Designing a minibinder against an HPt domain-containing protein

The target is an HPt domain-containing protein from a Rhodospirillaceae bacterium, and the sequence used may be just one domain of it. The site spans several helices and mixes nonpolar side chains with charged ones.

Target sequence: MNINHNTDANLDSDSAPSRDDQADPAKTKTTLDRECLQHYGKAIEAAVQQDQFEECALLFSELISVLKEFAHDQGGVKKMRENLLSLRALHQAQILLNRCRELHKSVNVQACNKLRDDIRNGLVLLLSDALESEQLDAENRRNA

The starting binder, 76 residues in three helices: MDIRELLEELRALAEELEGADPDGVKEIARRIIRILHRLLFRVIQMFIDEGVPPFRRIFRKARRFFRRRRRRGRRR

Co-folded model of the target and the binder:
Amino acid sequence: MNINHNTDANLDSDSAPSRDDQADPAKTKTTLDRECLQHYGKAIEAAVQQDQFEECALLFSELISVLKEFAHDQGGVKKMRENLLSLRALHQAQILLNRCRELHKSVNVQACNKLRDDIRNGLVLLLSDALESEQLDAENRRNA
Amino acid sequence: MDIRELLEELRALAEELEGADPDGVKEIARRIIRILHRLLFRVIQMFIDEGVPPFRRIFRKARRFFRRRRRRGRRR
């Protein structure tokens, strides 16, 4: 029995007029999601600028987990199909991130070759999926 | 910046790897990591813009993670 929405009706009648920070519950929830992503972005930029690549890997893994939970939790399979590039891009990004971490720890020719090959192989897949997805979105917008 | 521009930047960095000395390789790796994070953010931003409800629960976990990290920064 989830009745936590009765508090929303209560907020309307009780509120002081000053703080309109929570003007709309649906809008407030979307704003919180955007705030969270912005905090992630600032953390990642700071970690990259400070060469904290283990922290980058941690933050990256958390974002991958976010998308995997999305695929589990809600008609996410359909949304992922609509953004097929997104899942493949994240998988390739994780591979490339791990190669970059290895290179940053110890530069060697073998690791450079692996990174270059993984970029070339992954880019063929990512570029094809990205261009197709964006072209479909543009065509759908245009028919309005 | 769209996904195509990010991917083309990534390709250009792969070409730069071939001639780079060890310090240059580390700099290129840093730049690749930045591009990968931008790609990741663009994907998640698209899902947030569509208002998908599961992200609210998932981002609650992420907010707890960021709170722990900010306290680690310590202002003492």

Every statement about binding here is a prediction, resting on a computed structure of the interface rather than a measurement. Each mutant is made from the working design, the best so far, and compared with it. Swaps always refer to binder residues.

What happens with L40E, A62M and F65W together?

Predicted binding is weaker. In the starting binder, Leu40 on helix 2 sits against target Phe60, Leu63 and Leu90, while on helix 3, Ala62 meets target Tyr40 and Phe65 meets target Leu58 and Leu59. The mutant cannot be placed reliably. Burying a charge at position 40 is a likely cost, though the swaps are not tested separately.

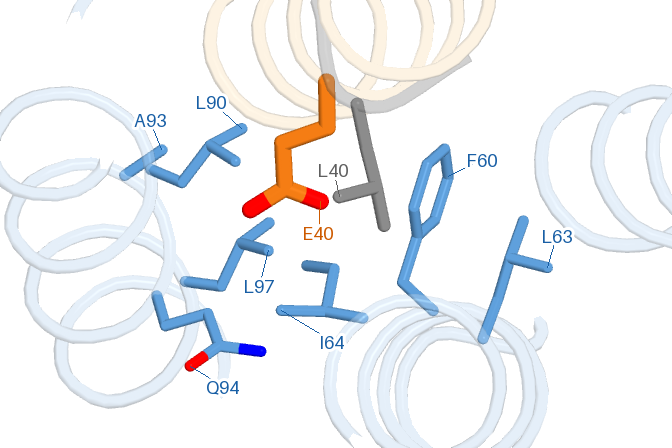
L40E near target Phe60, Leu63 and Leu90, with the old side chain gray, the new one orange and target residues blue. Each close-up shows one of several predicted models, with close polar atoms joined by dashes; the discussion ignores those that don't recur across predictions.

How does A14F fare?

It is predicted to bind more weakly. Ala14 on binder helix 1 lies against target Arg116 and Ile119. A phenyl ring may be too bulky there, but no dependable model of the complex emerges to confirm it.

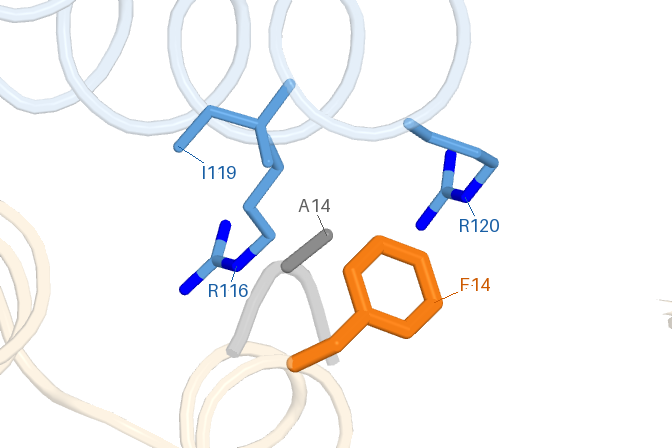
A14F beside target Arg116, Ile119 and Arg120.

What do K26E, L36V and R63Q do?

Computed binding goes down. On binder helix 2, Lys26 originally touches target His104 and Val107, and Leu36 nestles among target Phe60, Ala93, Leu96 and Leu97. Arg63 on helix 3 meets target Cys36. The new contacts are uncertain. Valine may fall short of the nonpolar patch, though either change of charge could also matter.

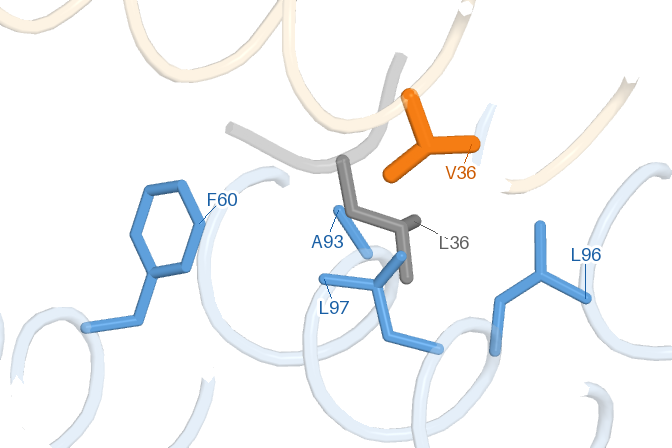
L36V among target Phe60, Ala93, Leu96 and Leu97.

What about Q45I?

Predicted binding is much stronger, and this mutant becomes the working design. Gln45 on binder helix 2 only grazes target Arg34 and Leu37, whereas isoleucine settles against that leucine, plausibly a better match for a nonpolar surface. The binder also shifts, rearranging the contacts of helix 1: its Ala14, for example, gains target Leu123 as its Leu7 and Arg11 lose it. The benefit may therefore not be wholly local.

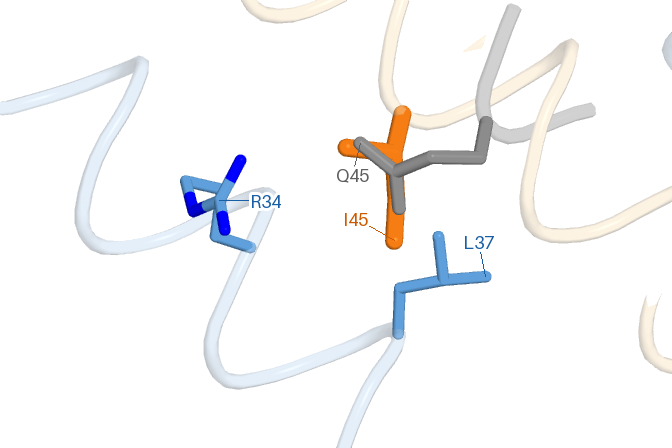
Q45I beside target Arg34 and Leu37.

How do A29S, I48V and V52D turn out?

They are strongly disfavored by the calculation, and the binder's position becomes unclear. In the working design, Ala29 and Ile48 on helix 2 touch target Cys100 and Asp33 respectively, and Val52 in the following loop touches target Phe70. Each swap shortens a nonpolar side chain or adds polarity, but none can be singled out.

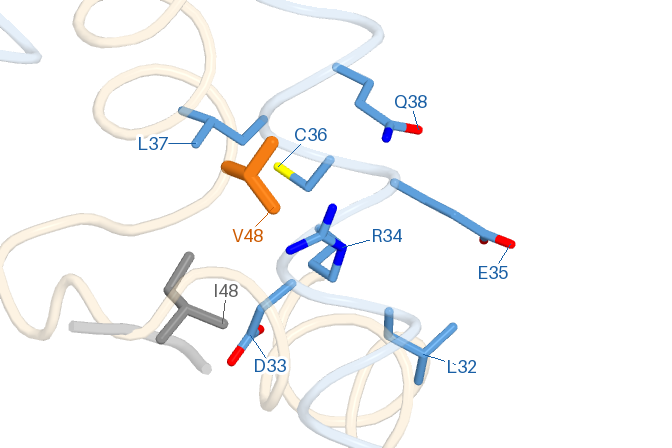
I48V near target Asp33, Arg34 and Leu37, with the mutant overlaid on the earlier pose.

What is the effect of R34I?

Predicted binding is about the same, so the swap is not kept. Arg34 on binder helix 2 forms a salt bridge with target Glu45 and leans on target Val48. Isoleucine gives up the charge pairing but touches both, suggesting that packing can stand in for this bridge.

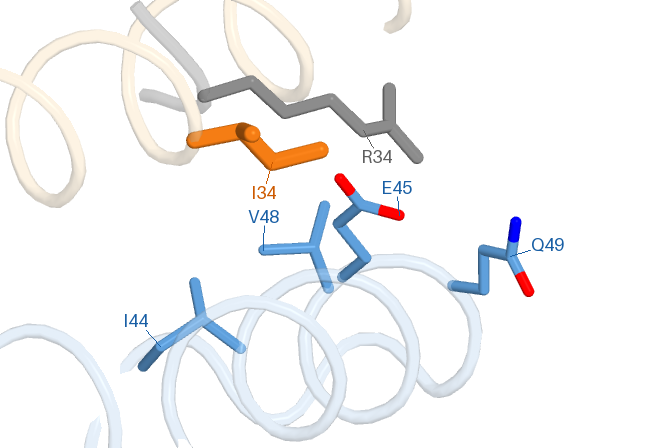
R34I beside target Glu45 and Val48.

What follows from K26N, F47E and A62M?

Computed binding goes down sharply, with no trustworthy arrangement of the complex. In the working design, Lys26 lies against target Leu103 and His104 and makes hydrogen bonds to His104 and Ser106, while binder Ala62 only brushes target Val66. Phe47 on binder helix 2 sits among target Leu67, Phe70, Lys79 and Met80. That mostly nonpolar setting probably suits glutamate poorly, though the other swaps may contribute.

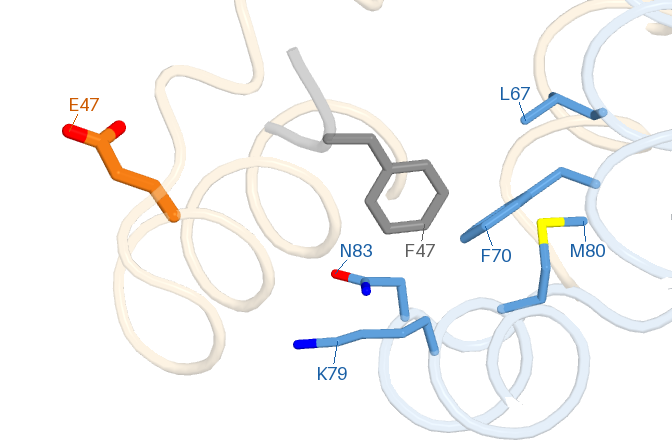
F47E near target Leu67, Phe70, Lys79 and Met80, with the mutant overlaid on the earlier pose.

And K26R alone?

This mutant is predicted to bind far more weakly. Arginine keeps the positive charge, so charge alone does not account for lysine's role. Its broader tip may fit poorly by target His104 and the backbone of Ser106, but its contacts cannot be established.

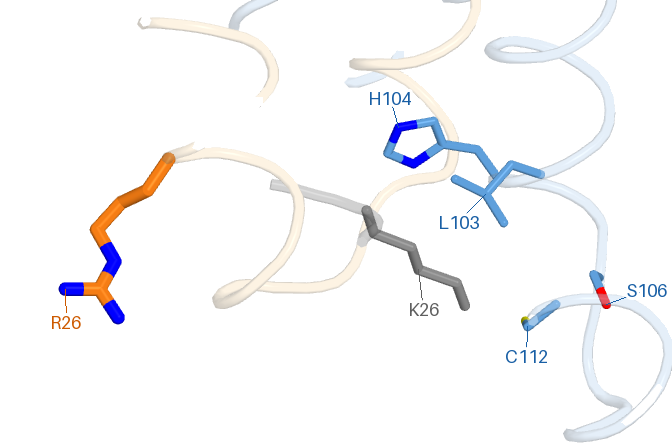
K26R near target Leu103, His104 and Ser106, with the mutant overlaid on the earlier pose.

How do E18Y, F47M and R69K fare?

Predicted binding is much weaker, and the binder finds no clear placement. Glu18, in its first loop, can no longer form a salt bridge with target Arg120 once it becomes tyrosine, and methionine at 47 removes the ring beside target Phe70. Either loss could matter. Binder Arg69, on helix 3, has only glancing contacts to begin with.

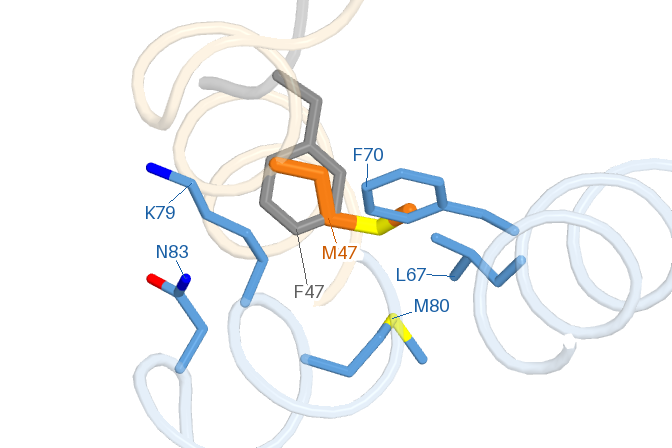
F47M near target Leu67, Phe70 and Met80, with the mutant overlaid on the earlier pose.

What comes of R4I, I44Y and R56M?

The calculation heavily disfavors them. Before the swaps, Arg4 on binder helix 1 touches target Leu84, Arg56 on helix 3 hardly reaches the target, and Ile44 on helix 2 fits between target Leu37, Leu63 and Leu67. Tyrosine might crowd those leucines, although the model is too uncertain to assign a cause.

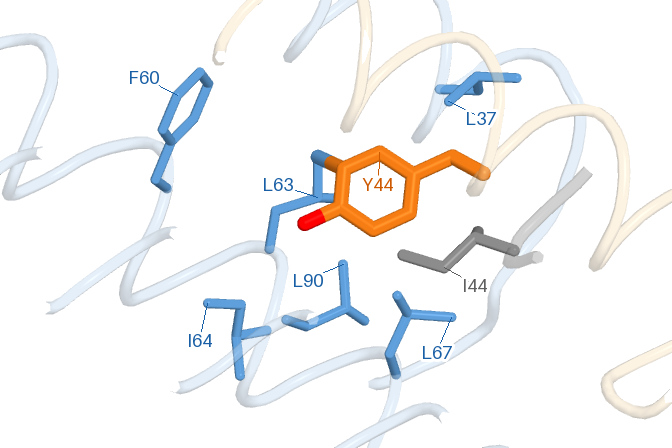
I44Y among target Leu37, Leu63 and Leu67.

What does D49H do?

Computed binding goes down a long way. Asp49, near the end of binder helix 2, forms a salt bridge with target Arg34. Histidine's contacts are unresolved, but it lacks the negative charge, which likely explains the loss.

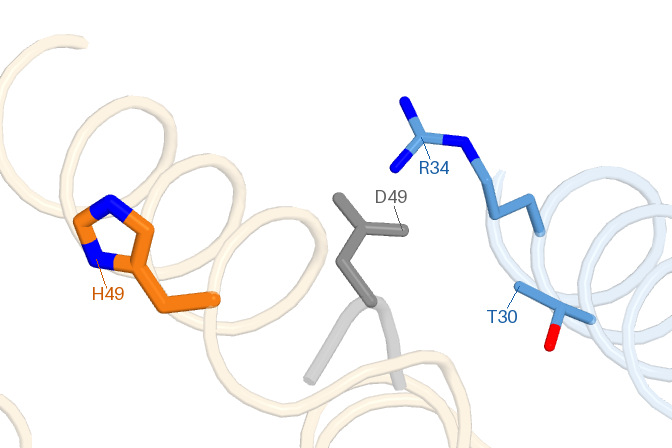
D49H near target Thr30 and Arg34, with the mutant overlaid on the earlier pose.

What about L36I, F55Y and R56Y?

The mutant is predicted to bind much more weakly. Binder Leu36 rests against target Phe60 and Leu97, and Phe55 on helix 3 against target Val66 and Phe70, while binder Arg56 is peripheral. Altered branching or an added hydroxyl could disturb this nonpolar packing, but there is no reliable structure to check.

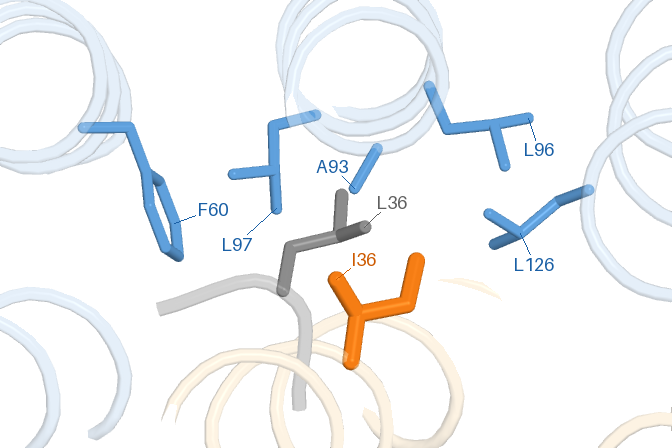
L36I near target Phe60, Leu96 and Leu97.

How does E50D turn out?

Predicted binding is far weaker. Glu50, at the end of binder helix 2, pairs with target Lys79. Aspartate has the same charge but is one carbon shorter, so reach may be the problem, though the mutant's position is in doubt.

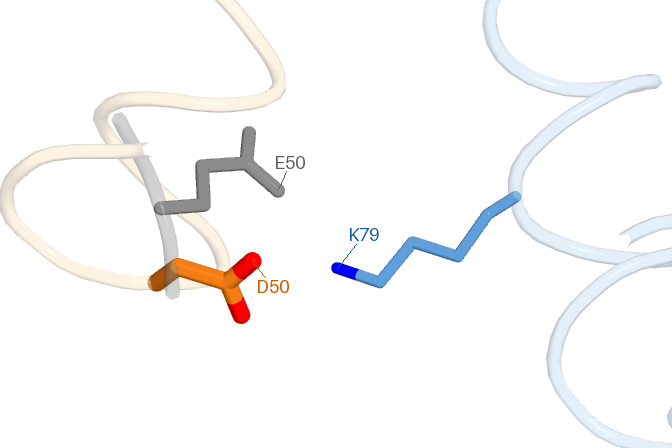
E50D near target Lys79, with the mutant overlaid on the earlier pose.

What happens with D49K?

It is strongly disfavored by the calculation and yields no convincing complex. A positive side chain replaces the acidic partner of target Arg34. Together with the histidine result, this suggests that binder position 49 needs its negative charge.

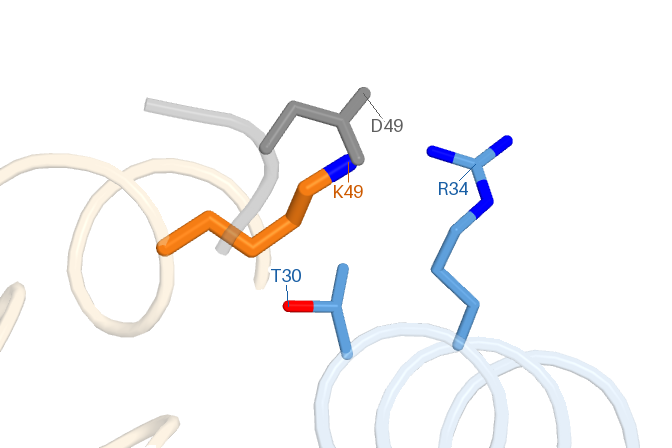
D49K near target Thr30 and Arg34, with the mutant overlaid on the earlier pose.

What do L17W, H37K and I48Y bring?

Computed binding goes down steeply. The binder shifts, and on its helix 1, Trp17 keeps target Arg116 and Ile119 but trades Arg120 for Leu103. On helix 2, Lys37 finds no steady partner where histidine touches target Ile44, and position 48 moves from target Asp33 to Arg34. Binder Ala20 also loses a backbone hydrogen bond to target Arg116. The cost may be spread over several of these changes.

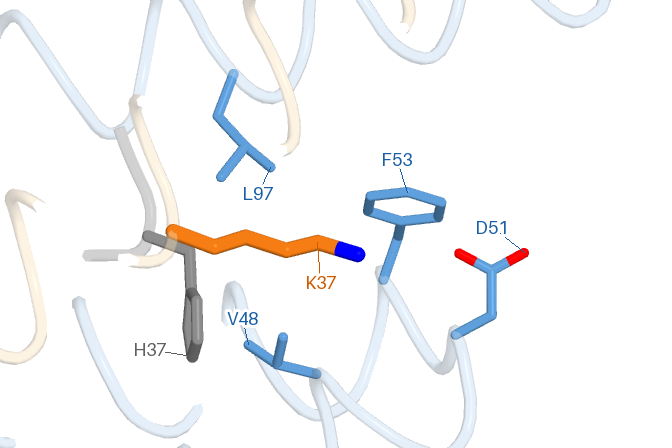
H37K with target Val48, Asp51, Phe53 and Leu97, the old binder overlaid on the new pose.

How do M46S, V52D and R69Y fare?

This mutant is predicted to bind far more tightly and becomes the working design. On binder helix 2, Ser46 gives up most of methionine's contact with target Asn83. Binder Asp52 exchanges valine's contact with target Phe70 for a salt bridge to Lys79. Binder Tyr69 lies against target Glu55, Leu58 and Leu59 and hydrogen-bonds to Glu55, where arginine only skims the surface. Its ring and hydroxyl seem suited to this mixed patch, but no swap earns the credit alone. V52D also appears in an earlier, disfavored mutant, so its companions matter.

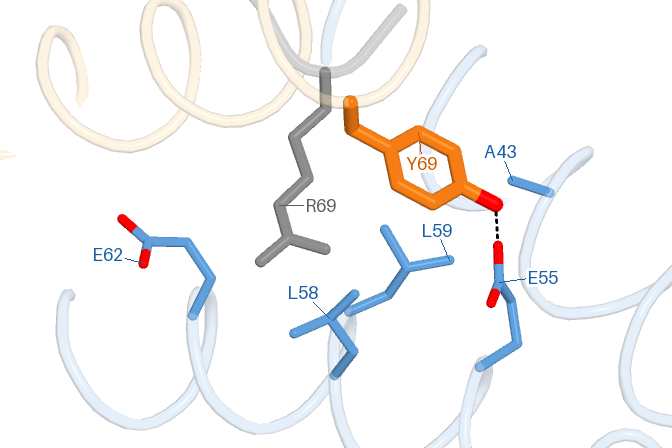
R69Y beside target Glu55, Leu58 and Leu59.

What is the effect of R30G, F41M and F47Q?

Predicted binding is much weaker, so the working design stands. All three lie on binder helix 2. Gly30 loses the salt bridge to target Asp51 and most contact with Val48 and Phe53. Binder Met41 keeps target Leu37, Gly41 and Leu63 but loses Tyr40 and Ile44, and binder Gln47 loses target Leu67 and Met80. Thinner packing along the helix is a plausible cause.

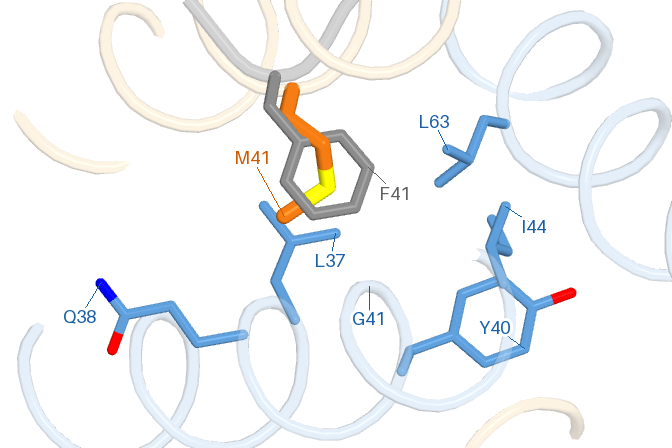
F41M among target Leu37, Tyr40, Ile44 and Leu63.

The best design overall carries Q45I, M46S, V52D and R69Y. Its interface is modeled with confidence, and it is predicted to bind far more tightly than the start.

Final sequence: MDIRELLEELRALAEELEGADPDGVKEIARRIIRILHRLLFRVIISFIDEGDPPFRRIFRKARRFFRRYRRRGRRR

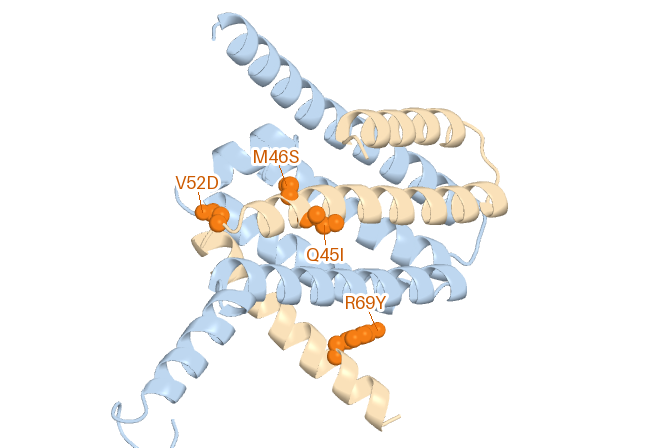
The final complex, with the target pale blue, the binder pale orange and side chains that differ from the start as orange spheres.

So what does this target want from a binder?

The predictions favor a largely nonpolar face on binder helix 2: leucines at 36 and 40, phenylalanines at 41 and 47, and isoleucines at 44 and 45. Of these, only Ile45, against target Leu37, is tested alone. Nearby they favor acidic side chains, with Asp49 facing target Arg34 and Glu50 reaching target Lys79. Binder Asp52 and Tyr69 are favored as a set with Ser46, adding a salt bridge and aromatic packing.

The calculation disfavors a bulky ring at binder position 14, arginine in place of Lys26, losing the charge at 49 and shortening Glu50. More tentatively, since the evidence comes from combined swaps, it argues against putting charges into the nonpolar face or replacing its aromatic rings.